A long helical surface poses an awkward chemical problem: its greasy patches lie among charged and polar side chains, so a binder has to cover the former while leaving the latter a partner or access to water. The target here is Inhibitor of growth family, member 5a, from Euteleostomi. All structures and outcomes below are computed predictions, and none has been tested in the laboratory.

Target sequence: MATAIYLEHYLDSIENLPCELQRNFTLMRELDNRAEEKKCEIDKLAEEYIKNVRNLAPDQRVEHLQKIQNGFSKCKEYSDDKVQLLAMQTYEMVSNRLAIFRKIVLLSTITEFFFFSKYNFLYFILGSKILK

Starting binder: NALLEEAQAEMVADKVAEKAQKKQIVKAVEEVDESGGDDDDAVEIARRFIRQVRGNYERAERRYARLLQ

Here is the predicted structure of the unmutated complex.
Amino acid sequence: MATAIYLEHYLDSIENLPCELQRNFTLMRELDNRAEEKKCEIDKLAEEYIKNVRNLAPDQRVEHLQKIQNGFSKCKEYSDDKVQLLAMQTYEMVSNRLAIFRKIVLLSTITEFFFFSKYNFLYFILGSKILK
Amino acid sequence: NALLEEAQAEMVADKVAEKAQKKQIVKAVEEVDESGGDDDDAVEIARRFIRQVRGNYERAERRYARLLQ
């Protein structure tokens, strides 16, 4: 009983891990794709701006430079999102495994302790009867 | 966890640097406008700013690549 309940809980925890890992890997791949697309777009805008900056009024210059900065900031945001997903994978995978593993080890230790206590008590009872 | 703490510290530092860059872009454009604007100066300011912003992104990508190893 208690061991079977903890085993079922451990299996449930492990069952979700592959799906979460696959989801996070898919999200990181999508972020890579979005960052690359945005980087190419902004690189093109930067080239056009440098070619045409002489023809732009100061207000237009500020607008274009802000757009370029916002674009690279978005690319950076995608990269930082990948770091956060990687951190989630590492912490959640390790923490969940350690927490469940510690529960299983603790339960096994408690069970072994109770088992040894039962056998020692049984030997004591048997030894008492033999003396009589 | 040391690599993750370093990466998070770098992300905070990048936010501060980005804020400063926004102040620099507005100031640089205003200075060119006030002086009557040399077109060659505007191109150089654009090239320098774009290089800085691209560098911020490339640094963030290197940070991510280090964590993958």

The binder is a 69-residue miniprotein that lays two helices against the target. Each mutant is made from the best design so far, called the parent, and is compared with it. Edits always refer to binder residues.

What happens when D14->Y and V43->F are made together? Predicted binding is reduced. In the parent, D14 on the first helix rests against target K76, and V43 on the second lies against target V53 and R54. The mutant cannot be placed reliably on the target. One or both rings may be too bulky, but their effects cannot be separated.

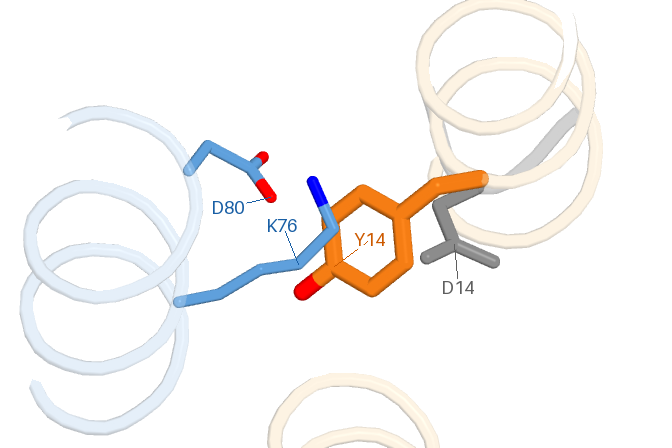
D14->Y, laid onto the parent's pose near target K76 and D80, with the old side chain gray, the new one orange and target residues blue. In every panel, a dashed line is a polar contact in that particular model; the text follows the consensus of the predictions, so the two can differ.

How does the pair V29->I and Y64->F fare? It improves predicted binding. On the first helix, binder V29 touches only target V62, whereas the longer isoleucine also reaches P58 and R61. On the second, binder F64 keeps the tyrosine's contacts with target K82 and V83 and adds M28. Elsewhere, binder D14 gains a salt bridge to target K76, while binder D39 loses one to target R61. Fuller nonpolar packing is a plausible cause, though neither edit can be credited alone. Both are carried forward in the new parent.

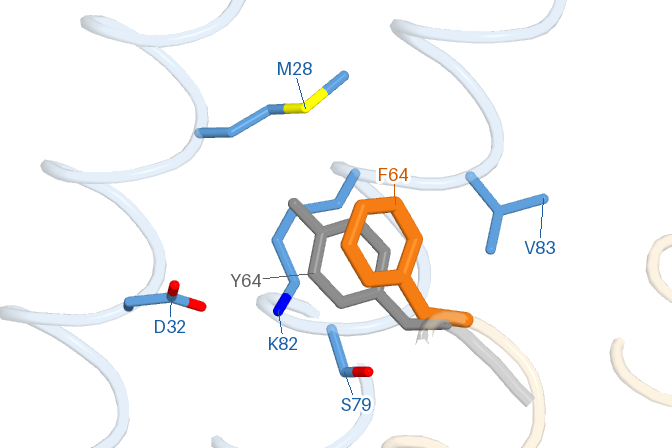
Y64->F beside target M28, K82 and V83.

What does R63->I do? Predicted binding is greatly reduced. Binder R63, on the second helix, forms a salt bridge with target D80, although it also sits near the positive charge of target K76. Isoleucine leaves the binder without a dependable pose, which suggests that the bridge is worth more than any relief from repulsion.

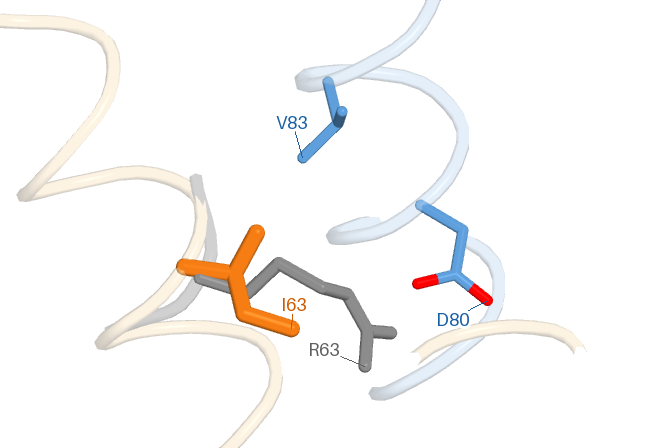
R63->I with target D80 and V83.

What is the effect of F64->I? This edit sharply reduces predicted binding. The parent's ring lies against target M28, K82 and V83, and the mutant has no well-defined placement. Being hydrophobic is evidently not enough here: a shorter, branched side chain probably cannot cover the patch as a flat ring does.

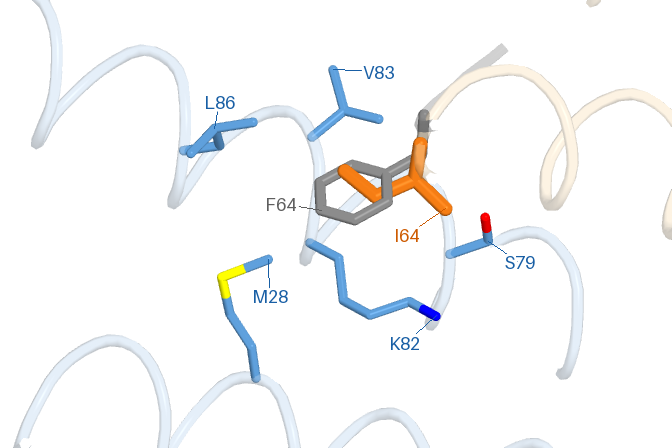
F64->I among target M28, K82, V83 and L86.

How does the binder respond to A42->F? Its predicted binding is much reduced. Binder A42, early in the second helix, only grazes target V53 and R61. The phenylalanine does rest on target R61, and binder D39 regains its salt bridge to that residue. However, binder D14 loses its bridge to target K76, and binder I50 parts from target I50. The ring may make its own contact at the price of shifting the rest of the interface.

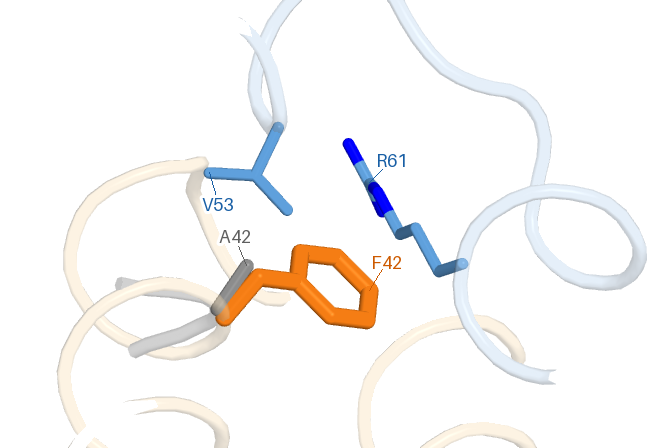
A42->F next to target V53 and R61.

What comes of combining D33->M with F64->W? The result is a large reduction in predicted binding. In the parent, D33 meets target P58 at the end of the first helix, and binder F64 covers target M28, K82 and V83. The mutant's pose is too uncertain to read new contacts from. Tryptophan may be too large for that patch, but the methionine could also be responsible.

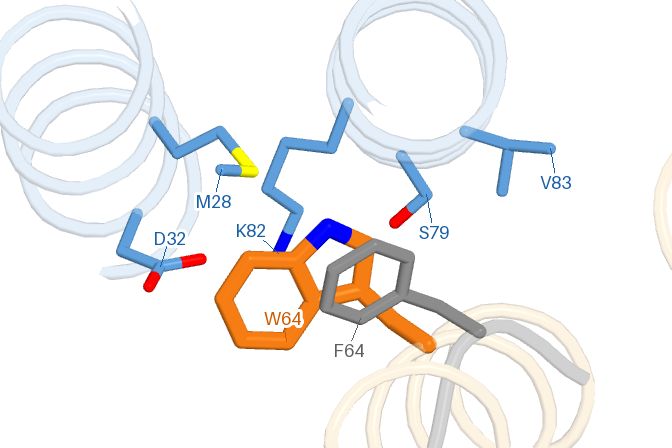
F64->W with target M28, D32, K82 and V83.

And Y57->L together with R63->M? Predicted binding is strongly reduced. These second-helix edits remove a ring that lies against target K39 and C75 and the charge that pairs with target D80, and no trustworthy complex emerges. This agrees with the R63->I result, since methionine cannot form a salt bridge either, but it leaves the leucine's share unknown.

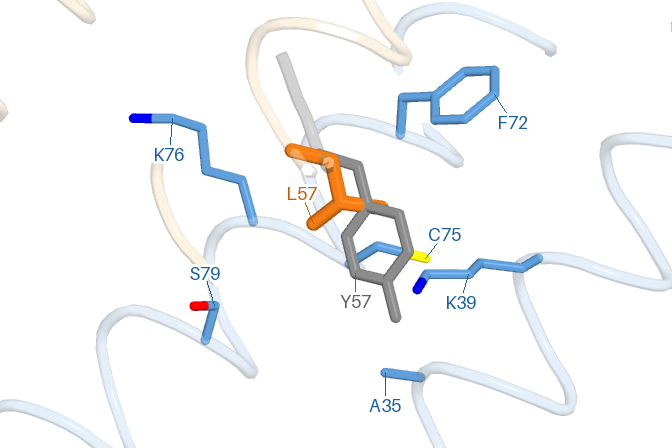
Y57->L near target K39, F72 and C75.

Where do M11->F and I29->M lead? They greatly reduce predicted binding. Both sit on the first helix, where binder M11 contacts target D80, V83 and Q84, and binder I29 contacts target P58, R61 and V62. The mutant finds no clear position on the target. Since both replacements are hydrophobic, shape is the likelier problem at one site or both.

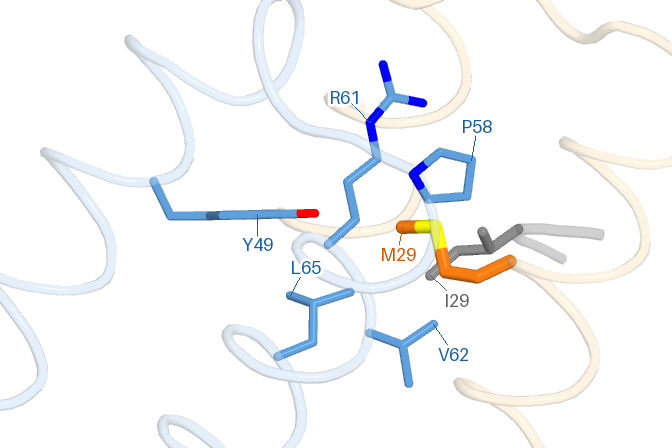
I29->M beside target P58, R61, V62 and L65.

What about K22->R with I29->K? Here predicted binding is severely reduced, and the mutant's placement is unreliable. Binder K22, on the first helix, lies along target Q69, and arginine preserves its charge. The other edit is chemically harsher, putting a positive charge where isoleucine meets target P58, V62 and the positive R61. That makes I29->K the more natural suspect, although it is not tested alone.

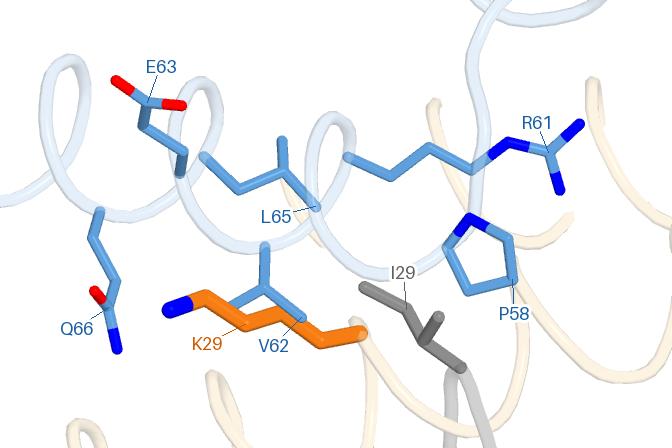
I29->K, laid onto the parent's pose, near target P58, R61 and V62.

How do A42->S and F64->L turn out? Predicted binding is reduced by a wide margin. Serine adds a hydroxyl where alanine scarcely reaches target V53 and R61, and leucine replaces the ring against target M28, K82 and V83. No convincing pose results. Loss of the ring would fit the F64->I outcome, though the serine may contribute.

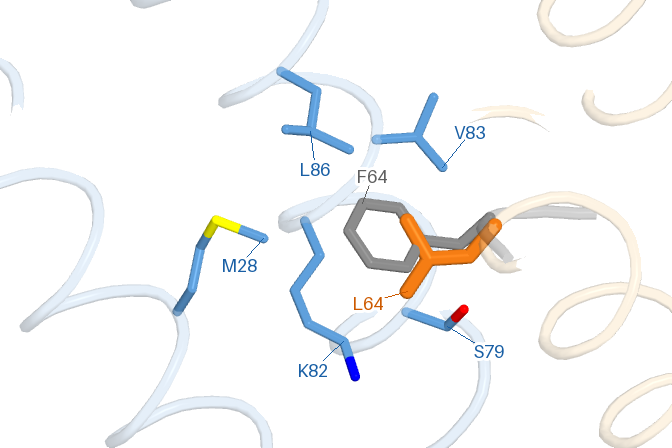
F64->L among target M28, K82, V83 and L86.

What follows from V53->F? Predicted binding is greatly improved. Binder V53, midway along the second helix, touches target Q69 and F72. Phenylalanine keeps both and extends to target L65 and I68, apparently filling a hydrophobic space that valine leaves open. The first helix also adjusts: binder Q21 and K22 gain hydrogen bonds to target Q69, and that lysine gains a backbone hydrogen bond with target Q66. Binder D14 loses its salt bridge to target K76, so that bridge seems dispensable. This mutant becomes the parent.

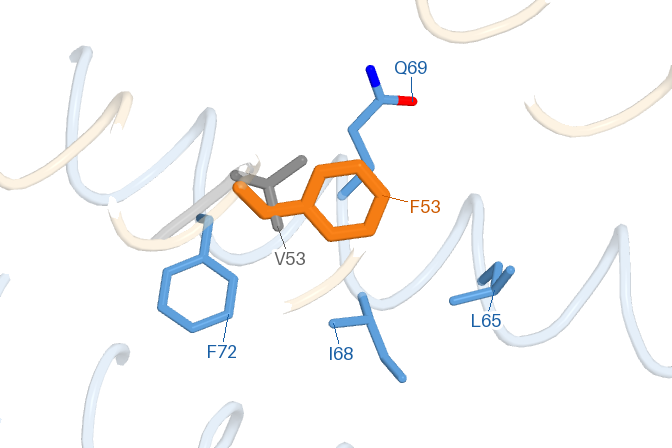
V53->F with target L65, I68, Q69 and F72.

What difference does F53->Y make? It brings a steep reduction in predicted binding. Tyrosine still meets target Q69 and F72 but loses L65 and I68, and the hydrogen bonds just gained by binder Q21 and K22 disappear. The only chemical difference is a hydroxyl, which is costly to bury without a partner and probably keeps the ring out of the hydrophobic space.

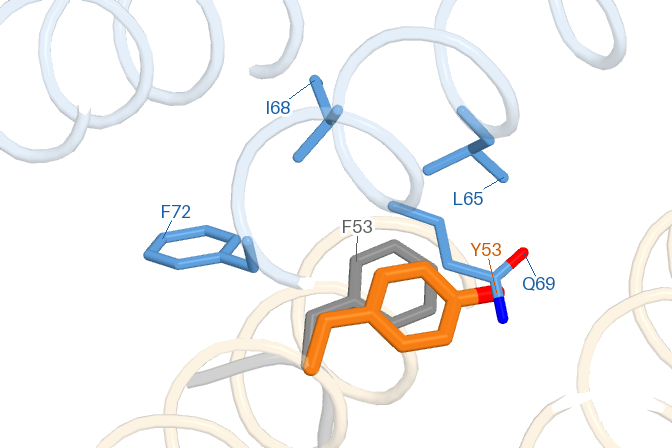
F53->Y with target L65, I68, Q69 and F72.

How does L4->V compare with the parent? Predicted binding is essentially unchanged. Near the start of the first helix, either side chain rests on target A87, although in the mutant binder M11 loses touch with target V83. This edge of the interface seems to tolerate a smaller hydrophobic residue. The parent keeps L4.

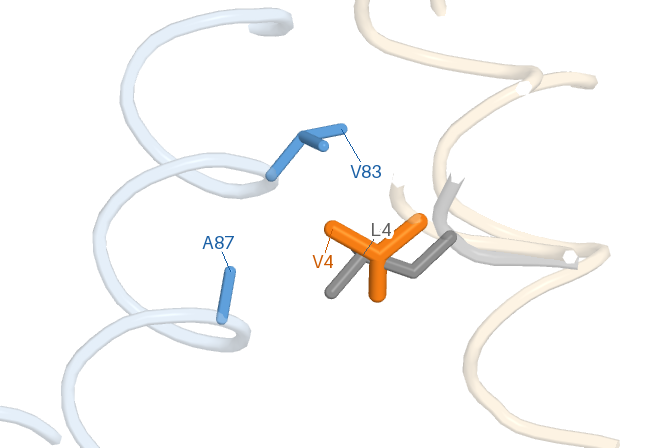
L4->V near target V83 and A87.

What do D33->N and F49->L do together? They reduce predicted binding. Asparagine keeps the aspartate's contact with target P58, but on the second helix leucine only brushes target L65, which the phenylalanine presses against. Binder K22 also loses its packing with target Q69 and its backbone hydrogen bond with target Q66, while binder I25 and I29 pick up target Q69 and L65, respectively. The contacts point toward the lost ring as the cause, without isolating it.

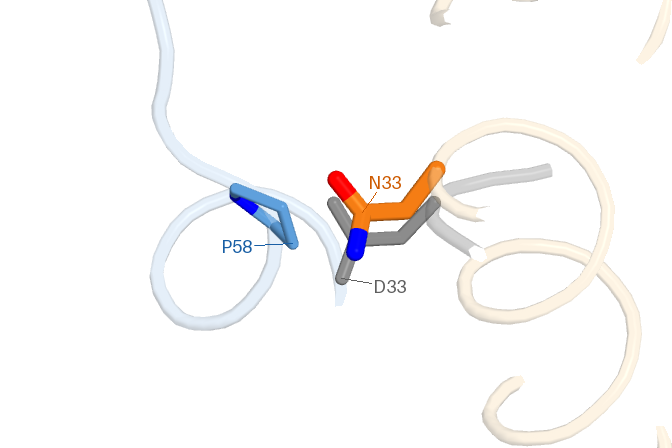
D33->N beside target P58.

What is the outcome of K15->N plus D40->L? Predicted binding is heavily reduced, with no reliable arrangement of the complex. Binder K15, on the first helix, has no consistent contact with the target, whereas binder D40, near the start of the second, forms a salt bridge with target R54. Losing that pairing is the simplest explanation, but asparagine is also a poor helix former and could weaken the first helix.

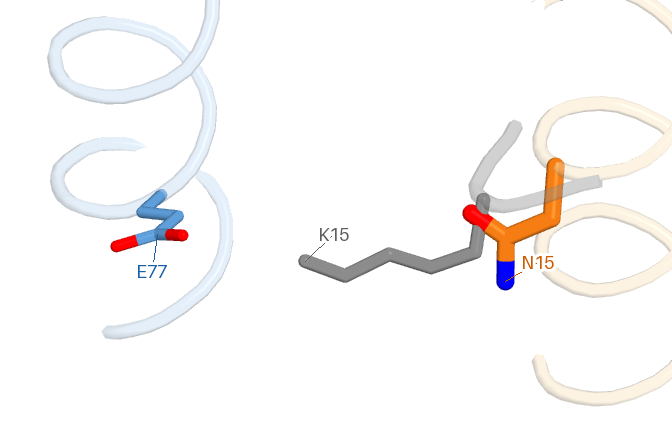
K15->N, laid onto the parent's pose, with target E77.

How does a mutant with D40->P and Y57->N behave? It shows greatly reduced predicted binding. Proline gives up the salt bridge to target R54 and makes no lasting contact in its place. Asparagine trades the tyrosine's packing against target K39 and C75 for a hydrogen bond to the backbone of target K76. Binder K22 also loses hydrogen bonds with target Q66 and Q69. The new polar contact apparently cannot offset these losses, and either edit may carry most of the cost.

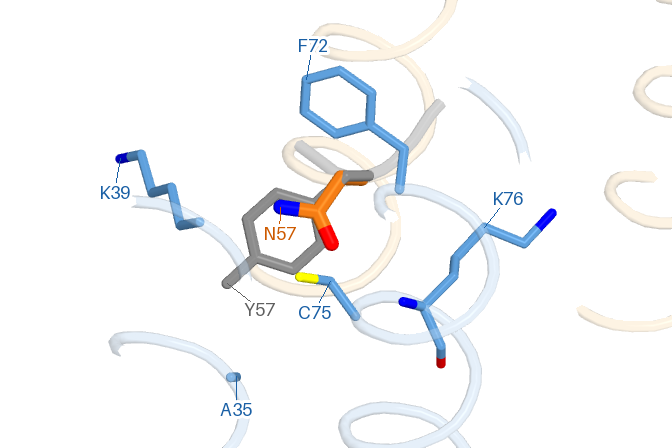
Y57->N near target K39, C75 and K76.

What does R47->K change? It leaves predicted binding about the same. Arginine and lysine at this second-helix position both lie against target I50, presumably through the hydrocarbon stretch they have in common. Binder F64 gains a contact with target L86, to no clear benefit, and the edit is not kept.

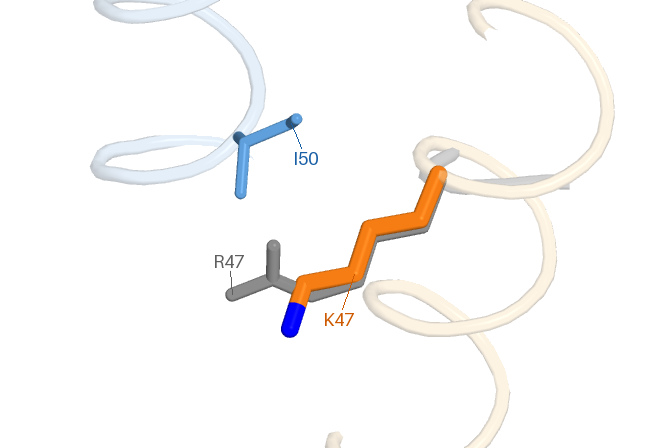
R47->K against target I50.

And what of R54->I with E61->Q? Predicted binding is practically unchanged, so the parent stays. On the second helix, binder R54 bridges to target D43 and leans on target F72, and isoleucine keeps only the latter contact. Binder E61 has a hydrogen bond to target S79 and a salt bridge to target K82, whereas glutamine merely skims S79. Binder I50 also loses target I68. The contacts do not explain why these losses cost so little, though exposed salt bridges often contribute little in water.

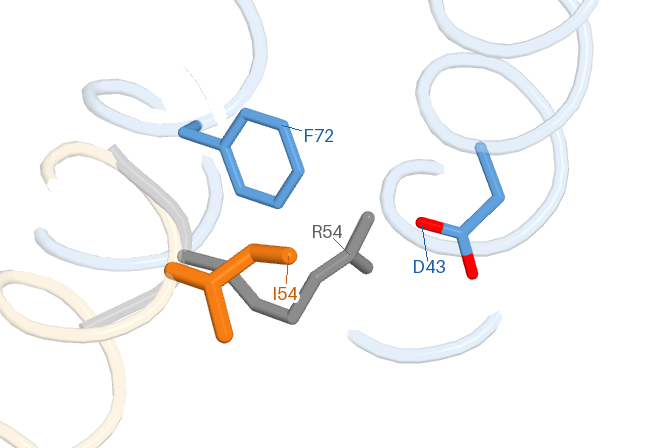
R54->I with target D43 and F72.

The best design overall carries V29->I, V53->F and Y64->F. Its predicted binding is greatly improved over the start, and its interface is modelled with confidence.

Final binder: NALLEEAQAEMVADKVAEKAQKKQIVKAIEEVDESGGDDDDAVEIARRFIRQFRGNYERAERRFARLLQ

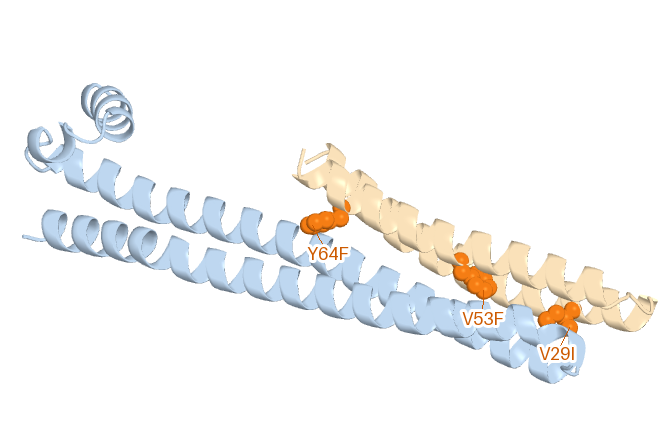
The whole final complex, with the target pale blue, the binder pale orange and the side chains that differ from the start as orange spheres.

Against this target, the predictions favor closely fitted hydrophobic side chains spread along the interface. The clearest case is phenylalanine at binder position 53, against target L65, I68, Q69 and F72, with binder Q21 and K22 hydrogen bonding to target Q69 nearby. They also favor a ring, preferably phenylalanine, at binder position 64, against target M28, K82 and V83. Paired edits give less direct support to binder I29 by target P58, R61 and V62, binder F49 on target L65, and binder Y57 on target K39 and C75.

Among the charges, the predictions favor keeping binder R63 opposite target D80 and, less certainly, binder D40 opposite target R54. Binder positions 4, 47, 54 and 61 tolerate the replacements tried. The things to avoid are a bulky ring at binder position 42, tyrosine at 53, a nonpolar residue at 63 and a branched aliphatic one at 64, along with, on weaker evidence, tryptophan at 64 and lysine or methionine at 29.